User: What is the target?

Model: It is a dinitrogenase iron-molybdenum cofactor biosynthesis domain-containing protein from Actinomycetota, possibly just one domain of it.

User: Here is its sequence: MIIATPIDPEGRSAHSWGKAQWIGVADVRDGSVADWTVHEVRWDESHDAGTHGSHHARVVRFLKEQQIEAVVVDHVGDGMARTLHTMGIPTLQSSPGYAQASVLAALRGHHL

And here is the starting antibody Fv: VH: EVQLQQSGADLVKPGASVKLSCTASGFTFTNRNIHWVKQRPEQGLEWIGRIYLKDGDTKYDPKFQGKATITTDTSSNTAYLQLSSLTSEDTAVYYCASKAPGGPGALGYWGQGTSVTVSS VL: DIQMTQSPASLSASVGETVTITCRASGNIVIHLAWYQQKQGKSPQLLVYSASNLADGVPSRFSGSGSGTQYSLKINSLQPEDFGSYYCQHYANYPRTFGGGTKLEIK

Here is the predicted structure of the unmutated complex.
């Protein structure tokens, strides 16, 4: 299962999806992280620099290109939450700490 | 106990191909990547690529595309590294390695290495 | 692709000294950094993962630190068994490149 989560400069779960600087992408198989990649997306800049439509399009393109199946986040704005819902991508609650551990904890709390 | 056992040393001619093997023992290896690493004499480590043993999904350093082909036999928990069109630049020790348990991608388990010598 | 610049390339020190080896990444690797020790004729061994976590069985005289693009391995109170080669590696993305290595020699 391919999971995206925002991360901070310390590799911890970050608060905001829509303004993330970095996204971690986990390939979770059999209860463990089989693969992990870090993507510098700079959505904080595109959120402020362009239209909301162009920002959302960048986020949607990332989700499709990376084949994301779920998102682990603390906070997501109303517009992006509707977009994720329409795409059939569930949002799961993140926990404090390192992002990979947060992803695994979120999945254990949901039988996905 | 987790172990990576590699095939024995090879002496090969320029222009030939060689196929190295890495067999994982430990039931968790079917859910893990096997990485291949090159080390030329008196030189550092170069990451070649990795394969996910269960489904054969691969990633390569672009420098090794066309030179290296990584494959798997899921029934035997074995990864293979094939090197084609061998030159003296391919003379090296080749390691297989895998992620440490609980670690986020650092290589905690290493095979013993396979020496490949390309000579005329 | 992220390149790792490791320094120094070689280092001589006496038993009991403290040494520091550094790695610089060409892009932010967000603590996705490992350190390995390789003794002559042997396979590499993991020392540190996630920039600062010691692998099992690694003596506490080893420590890793850093964030962003700058990372260090420190070895306190060098022992005779610590000489050999040291490598950093990032695993933030593909390819998972190594630093050029540091050969640690004992005076």
């Amino acid at each position: 299962m391919i999971i995206a989560t925002p991360i901070d400069p310390e590799g911890r779960s970050a608060h905001s999806w829509g303004k993330a600087q970095w996204i971690g992408v986990a390939d979770v198989r059999d209860g463990s992280v089989a693969d992990w990649t870090v993507h510098e997306v700079r959505w904080d800049e595109s959120h402020d620099a362009g239209t909301h439509g162009s920002h959302h399009a960048r986020v949607v393109r990332f989700l499709k290109e990376q084949q994301i199946e779920a998102v682990v986040v603390d906070h997501v704005g109303d517009g992006m939450a509707r977009t994720l819902h329409t795409m059939g991508i569930p949002t799961l609650q993140s926990s404090p700490g390192y992002a990979q551990a947060s992803v695994l904890a979120a999945l254990r709390g949901h039988h996905l | 106990e987790v172990q990576l056992q590699q095939s024995g040393a090879d002496l090969v001619k320029p222009g030939a191909s060689v196929k190295l093997s890495c067999t994982a023992s430990g039931f968790t290896f079917t859910n893990r990547n096997i990485h291949w690493v090159k080390q030329r004499p008196e030189q550092g480590l170069e990451w070649i690529g990795r394969i996910y043993l269960k489904d054969g999904d691969t990633k390569y350093d672009p420098k090794f595309q066309g030179k290296a082909t990584i494959t798997t036999d899921t029934s035997s928990n074995t990864a293979y590294l094939q090197l084609s069109s061998l030159t003296s630049e391919d003379t090296a020790v080749y390691y297989c390695a895998s992620k440490a348990p609980g670690g986020p991608g650092a290589l905690g388990y290493w095979g013993q290495g396979t020496s490949v010598t390309v000579s005329s | 692709d992220i390149q790792m610049t490791q320094s120094p390339a070689s280092l001589s020190a006496s038993v009991g000294e403290t040494v520091t080896i550094t790695c610089r990444a060409s892009g932010n690797i967000v603590i996705h950094l490992a350190w390995y020790q390789q003794k002559q004729g042997k396979s590499p061994q993991l020392l540190v993962y996630s920039a600062s976590n010691l692998a099992d069985g690694v003596p506490s005289r080893f420590s890793g630190s850093g964030s962003g693009t700058q990372y260090s391995l420190k070895i306190n109170s060098l022992q005779p068994e610590d000489f050999g080669s040291y490598y950093c590696q990032h695993y933030a993305n593909y390819p998972r490149t190594f630093g050029g290595g540091t050969k640690l020699e004992i005076k």

Where is the site?

Model: It centers on a target strand running from Val33 to Val38. The heavy chain also meets target Arg29 and Asp30, while the light chain reaches Pro9, Glu10 and Trp22. Antibody residues are labelled heavy or light and numbered sequentially along each chain. All structures and outcomes here are computed, with no binding measurements behind them.

User: What does heavy Tyr52→Trp / light His32→Asn do?

Model: It is predicted to weaken binding sharply. Heavy Tyr52 rests against target Arg29 and Ala34, and light His32 hydrogen-bonds to Trp36 and touches Val38. The variant has no reliable placement, so neither substitution can be singled out.

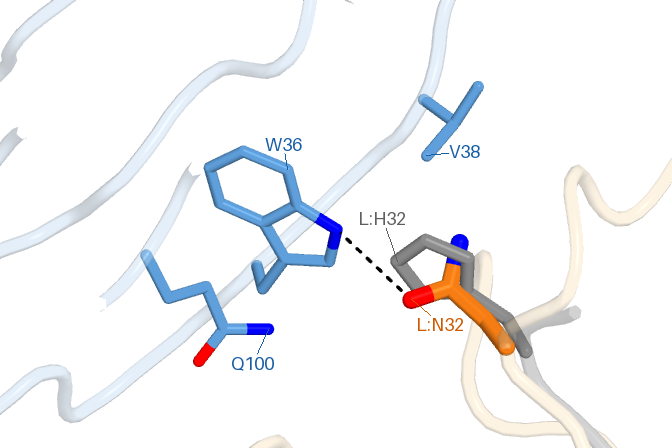
Light His32→Asn near target Trp36, Val38 and Gln100, with the old side chain gray, the new one orange and target residues blue. These views use one predicted model apiece and draw its polar contacts as dashes; the text goes by what most predictions agree on, which may be fewer bonds.

User: And heavy Asn33→Pro / light Val30→Leu?

Model: This pair is predicted to be neutral. Heavy Pro33 cannot donate asparagine's hydrogen bond to the target Ala34 backbone. Light Leu30 keeps valine's contacts with Pro9, Trp22 and Val38 and adds Ile7. Loss and gain may cancel, and the starting sequence remains the working design.

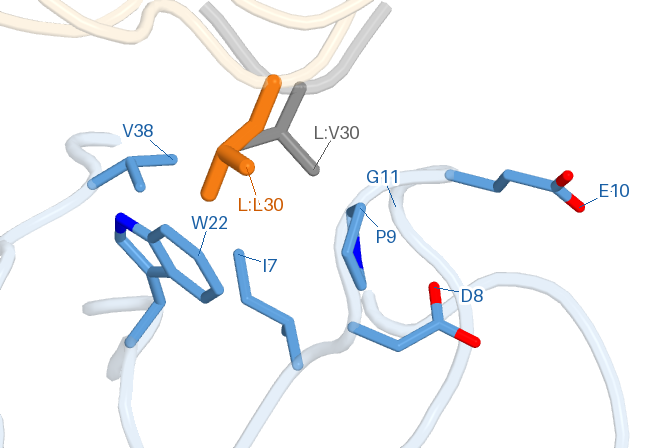
Light Val30→Leu with target Ile7, Pro9, Trp22 and Val38.

User: What about light Val30→Ile / light Tyr94→Phe?

Model: It is predicted to be strongly deleterious. Light position 30 stays hydrophobic, but light Phe94 lacks the hydroxyl that bonds to target Asp35. That is a plausible cost, though unconfirmed, since both change together and the modelled complex is uncertain.

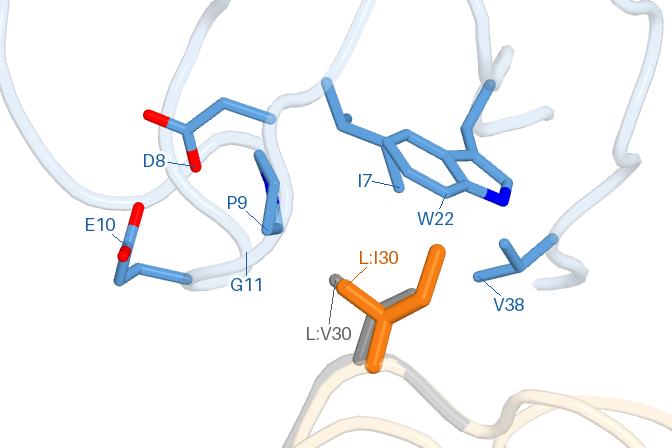
Light Val30→Ile beside target Pro9, Trp22 and Val38.

User: Heavy Tyr52→Asn on its own?

Model: It is predicted to strengthen binding and becomes the working design. The tyrosine ring lies against target Arg29 and Ala34, whereas asparagine only grazes Arg29. Meanwhile heavy Asn33 gains a hydrogen bond to Asp35, and light Asn93 meets Thr37. The smaller side chain may let its neighbors settle closer to the strand.

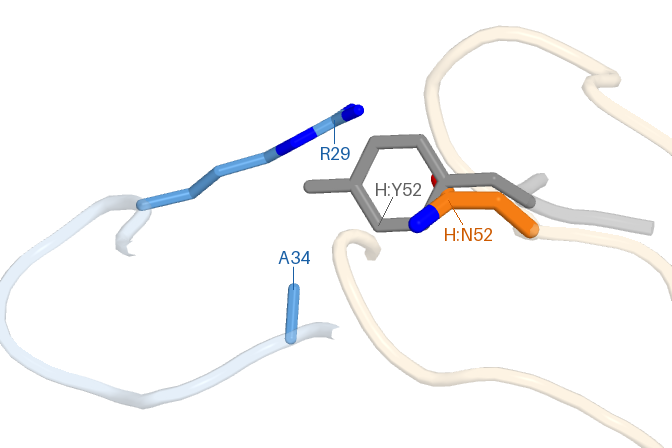
Heavy Tyr52→Asn with target Arg29 and Ala34.

User: How does heavy Asn33→Tyr / light Ile31→Asn compare with that?

Model: Binding is predicted to weaken greatly. Heavy Tyr33 trades hydrogen bonds to target Ala34 and Asp35 for one to Asp27, while covering its former partners. Light Asn31 gives up isoleucine's contact with Glu10 and Gly11, only brushing Pro9 and Glu10. These changes do not readily explain so large a drop.

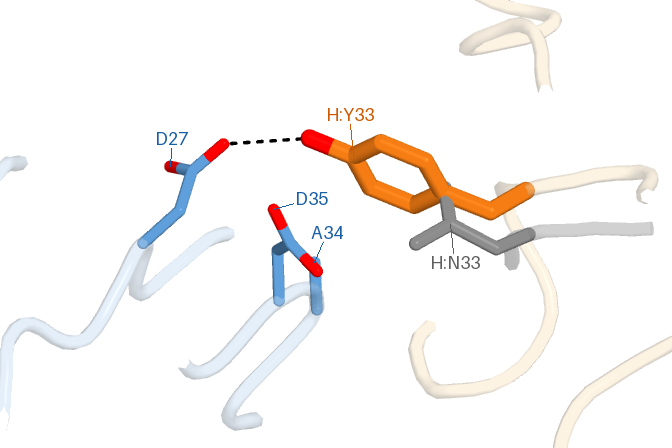
Heavy Asn33→Tyr near target Asp27, Ala34 and Asp35.

User: And light Val30→Ile / light His32→Gln / light Ala92→Leu?

Model: This combination is predicted to be highly deleterious. In the working design, these positions respectively meet target Pro9 and Trp22, bond to Trp36, and pair with the Val38 backbone. No dependable arrangement emerges for the variant, leaving the cause open.

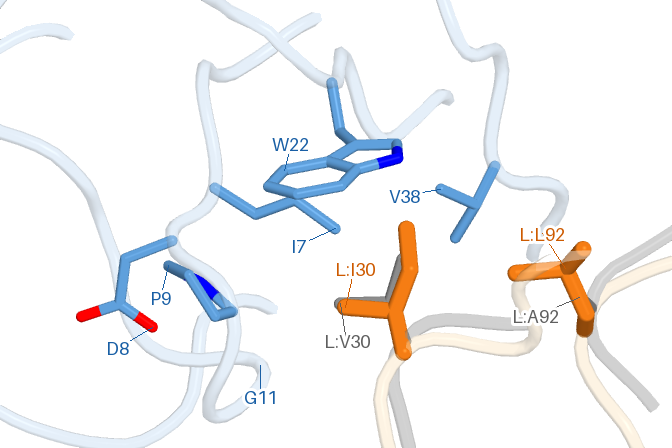
Light Val30→Ile and Ala92→Leu near target Pro9, Trp22 and Val38.

User: What about heavy Asn33→Tyr / light Val30→Ile / light Ala92→Leu?

Model: It is predicted to be beneficial, and all three carry forward. Heavy Tyr33 hydrogen-bonds to target Asp27 and Arg29 and covers Ala34 and Asp35. Light Ile30 adds contact with Glu10, and light Leu92 keeps its backbone bond to Val38 while adding hydrophobic contact there. The closer fit may outweigh the lost salt bridges from heavy Arg50 to Asp35 and heavy Asp55 to Arg29. Each substitution also appears in a poorer variant, so context evidently matters.

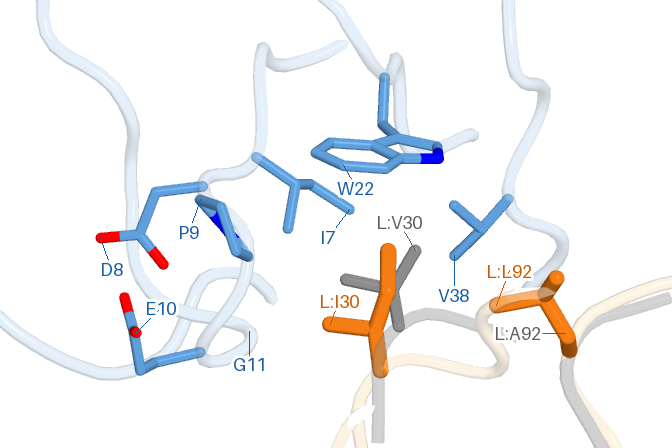
Light Val30→Ile and Ala92→Leu with target Pro9, Glu10, Trp22 and Val38.

User: Heavy Tyr33→Ser / light Ile31→Asn / light His32→Ser?

Model: A large weakening of binding is predicted. The serines remove the rings that cover target Ala34, Asp35 and Val38, while light Ile31 has little contact to lose. Reduced coverage may be responsible, but the variant's position is too uncertain to tell.

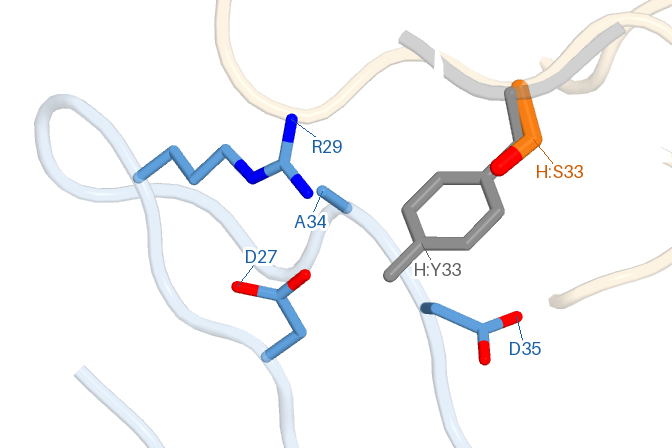
Heavy Tyr33→Ser, laid onto the earlier design's pose, near target Asp27, Arg29, Ala34 and Asp35.

User: And heavy Lys99→Phe / light Ile31→Asn?

Model: The pair is predicted to strengthen binding and joins the working design. Heavy Phe99 gives up lysine's hydrogen bond to the target Val33 backbone but lies across Ala34 and Asp35. Light Asn31 now hydrogen-bonds to the Glu10 backbone, where isoleucine hardly reaches. Either the broad ring or the loop bond could supply the gain.

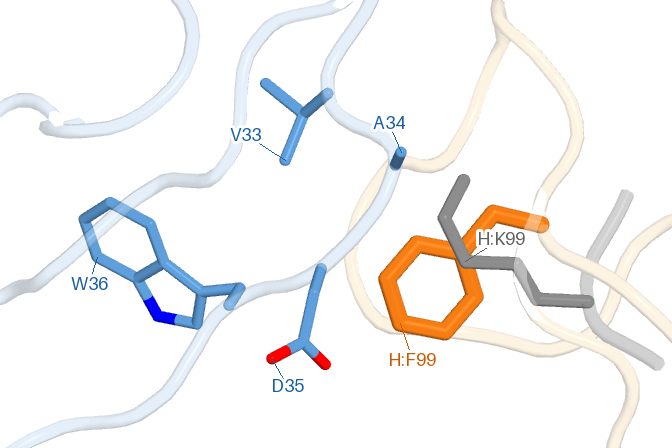
Heavy Lys99→Phe over target Val33, Ala34, Asp35 and Trp36.

User: What happens with heavy Tyr33→Gln / light Arg96→Leu?

Model: It is predicted to be deleterious. Heavy Gln33 hydrogen-bonds to target Ala34 and Asp35 but loses tyrosine's coverage and its bond to Asp27. Light Leu96 can make neither arginine's salt bridge to Asp35 nor its bond to the Trp36 backbone. New heavy-chain salt bridges to Arg29 and Asp30 apparently fail to compensate.

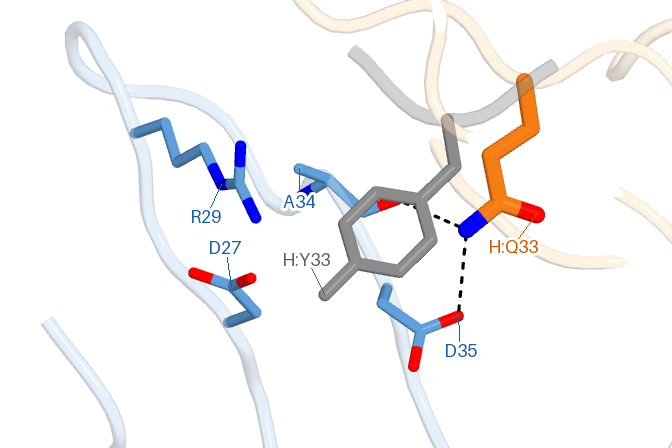
Heavy Tyr33→Gln with target Asp27, Arg29, Ala34 and Asp35.

User: And light Arg96→Lys alone?

Model: This is predicted to be neutral, so arginine stays. Lysine keeps the bond to the target Trp36 backbone but loses the Asp35 salt bridge, while bonds to Gly11 and Tyr98 appear elsewhere. That suggests the salt bridge itself is replaceable.

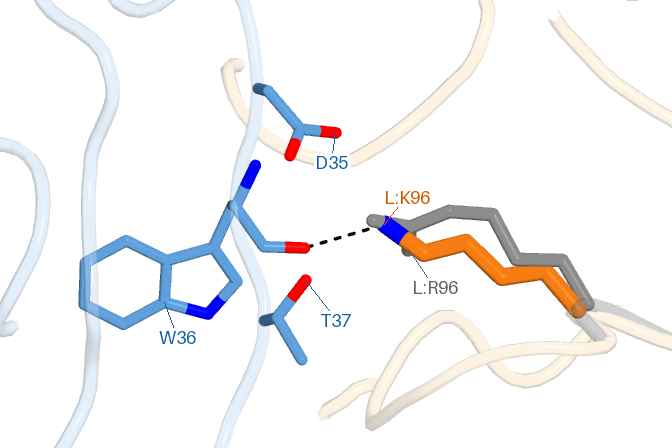
Light Arg96→Lys beside target Asp35, Trp36 and Thr37.

User: What about heavy Pro104→Thr / light His32→Gln?

Model: It is predicted to be beneficial, and both are kept. Heavy Pro104 leans against target Val33 and Gln100, whereas threonine bonds to Gln100 through its backbone. Light Gln32 loses histidine's ring contacts but hydrogen-bonds to both Trp36 and Gln100. Light Ile30 also gains a backbone bond to Gly11. Engaging Gln100 from both chains may help, though the two contributions cannot be separated.

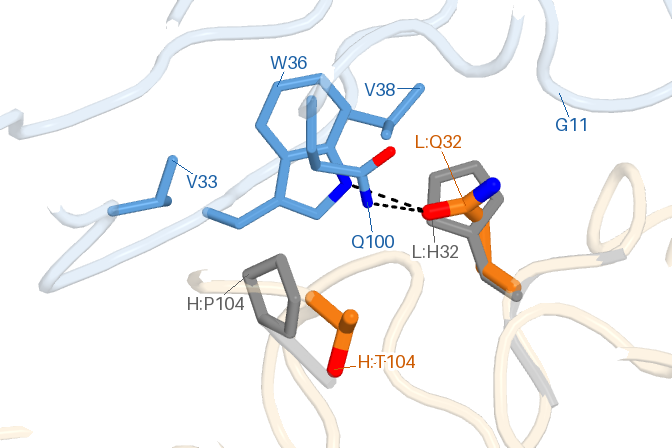
Light His32→Gln and heavy Pro104→Thr around target Val33, Trp36 and Gln100.

User: Heavy Tyr33→Lys?

Model: It is predicted to weaken binding severely. Lysine forms salt bridges with target Asp27 and Asp35 but loses the ring's contact with Arg29 and Ala34. Heavy Lys54 also ends up close to the like-charged Arg29. Charge pairing seems a poor replacement for aromatic coverage here.

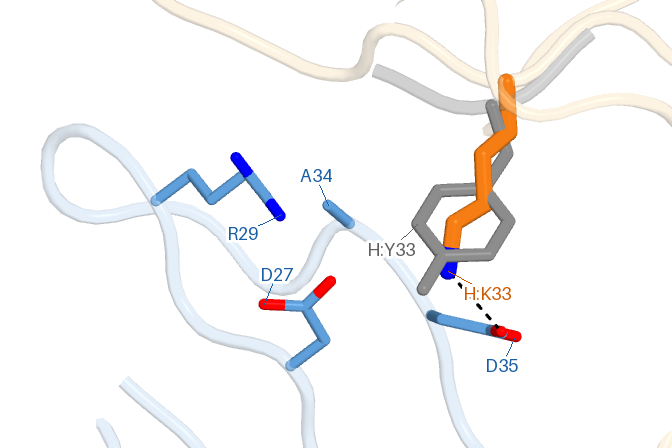
Heavy Tyr33→Lys among target Asp27, Arg29, Ala34 and Asp35.

User: And heavy Tyr33→Ser / light Leu92→Ala?

Model: These are predicted to be deleterious together. Heavy Ser33 bonds to the target Ala34 backbone but cannot span tyrosine's patch. Light Ala92 retains the backbone bond to Val38 without leucine's side-chain contact. Both remove interface surface, which probably explains the decline.

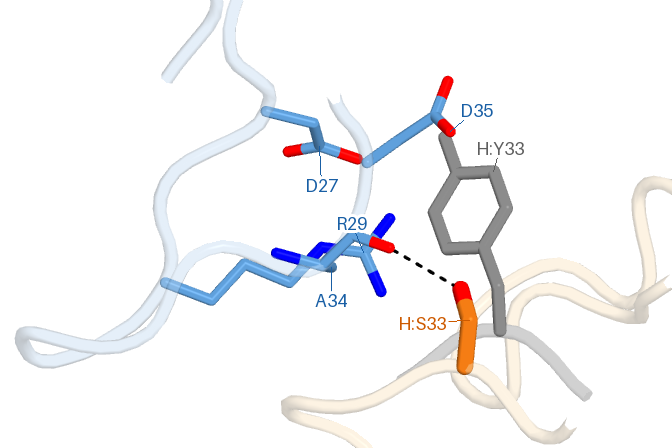
Heavy Tyr33→Ser near target Asp27, Arg29, Ala34 and Asp35.

User: What about heavy Tyr33→Phe / light Ser52→Asn?

Model: The effect is predicted to be neutral, leaving the working design unchanged. Heavy Phe33 loses the bond to target Asp27 but still covers Arg29, Ala34 and Asp35. Light Ser52 only skims Tyr98, and asparagine makes no lasting contact. At heavy position 33, the ring appears to matter more than the hydroxyl.

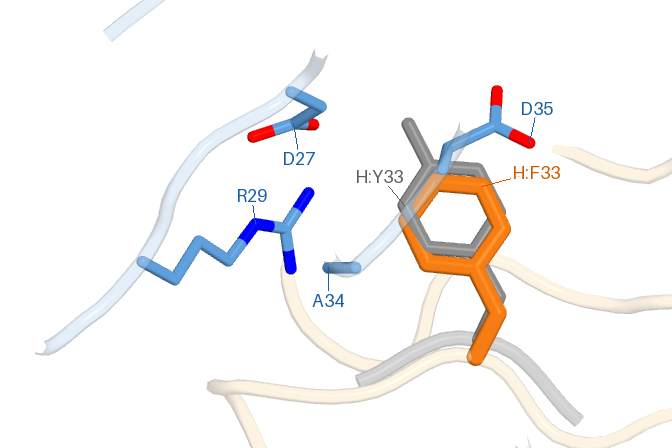
Heavy Tyr33→Phe with target Asp27, Arg29, Ala34 and Asp35.

User: Which design is best overall?

Model: It carries heavy Asn33→Tyr / Tyr52→Asn / Lys99→Phe / Pro104→Thr and light Val30→Ile / Ile31→Asn / His32→Gln / Ala92→Leu. It is predicted to bind far more strongly than the start, with a confidently modelled interface.

Its sequence is: VH: EVQLQQSGADLVKPGASVKLSCTASGFTFTNRYIHWVKQRPEQGLEWIGRINLKDGDTKYDPKFQGKATITTDTSSNTAYLQLSSLTSEDTAVYYCASFAPGGTGALGYWGQGTSVTVSS VL: DIQMTQSPASLSASVGETVTITCRASGNIINQLAWYQQKQGKSPQLLVYSASNLADGVPSRFSGSGSGTQYSLKINSLQPEDFGSYYCQHYLNYPRTFGGGTKLEIK

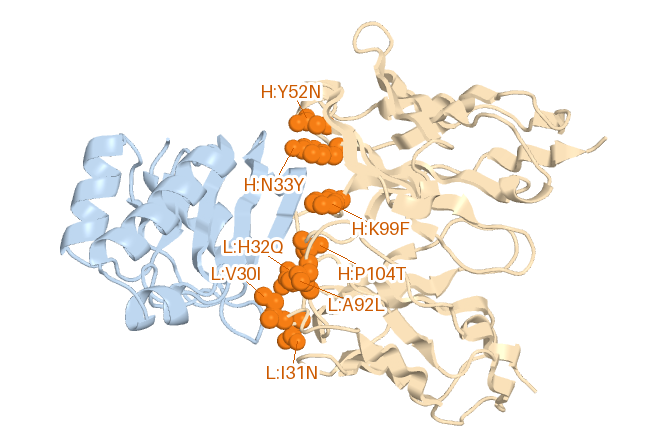
The final complex, with the target pale blue, the binder pale orange and side chains that differ from the start as orange spheres.

User: So what does this target want from a binder?

Model: The predictions favor an aromatic ring at heavy position 33 over target Ala34 and Asp35, with a small polar residue at heavy 52 beside Arg29. The best design also places a ring at heavy 99 and hydrophobic side chains at light 30, against Ile7, Pro9 and Trp22, and light 92, against Val38. Light Asn31 bonds to Glu10, while light Gln32 and heavy Thr104 engage Gln100. Those choices succeed in combinations, so their individual value is less certain.

The predictions also favor keeping light Tyr94 at target Asp35, and arginine or lysine at light 96 to reach the Trp36 backbone. They argue against lysine at heavy 33 and, less directly, serine or glutamine there. Avoid trading that ring's coverage for salt bridges, or assuming that a substitution behaves the same among different neighbors.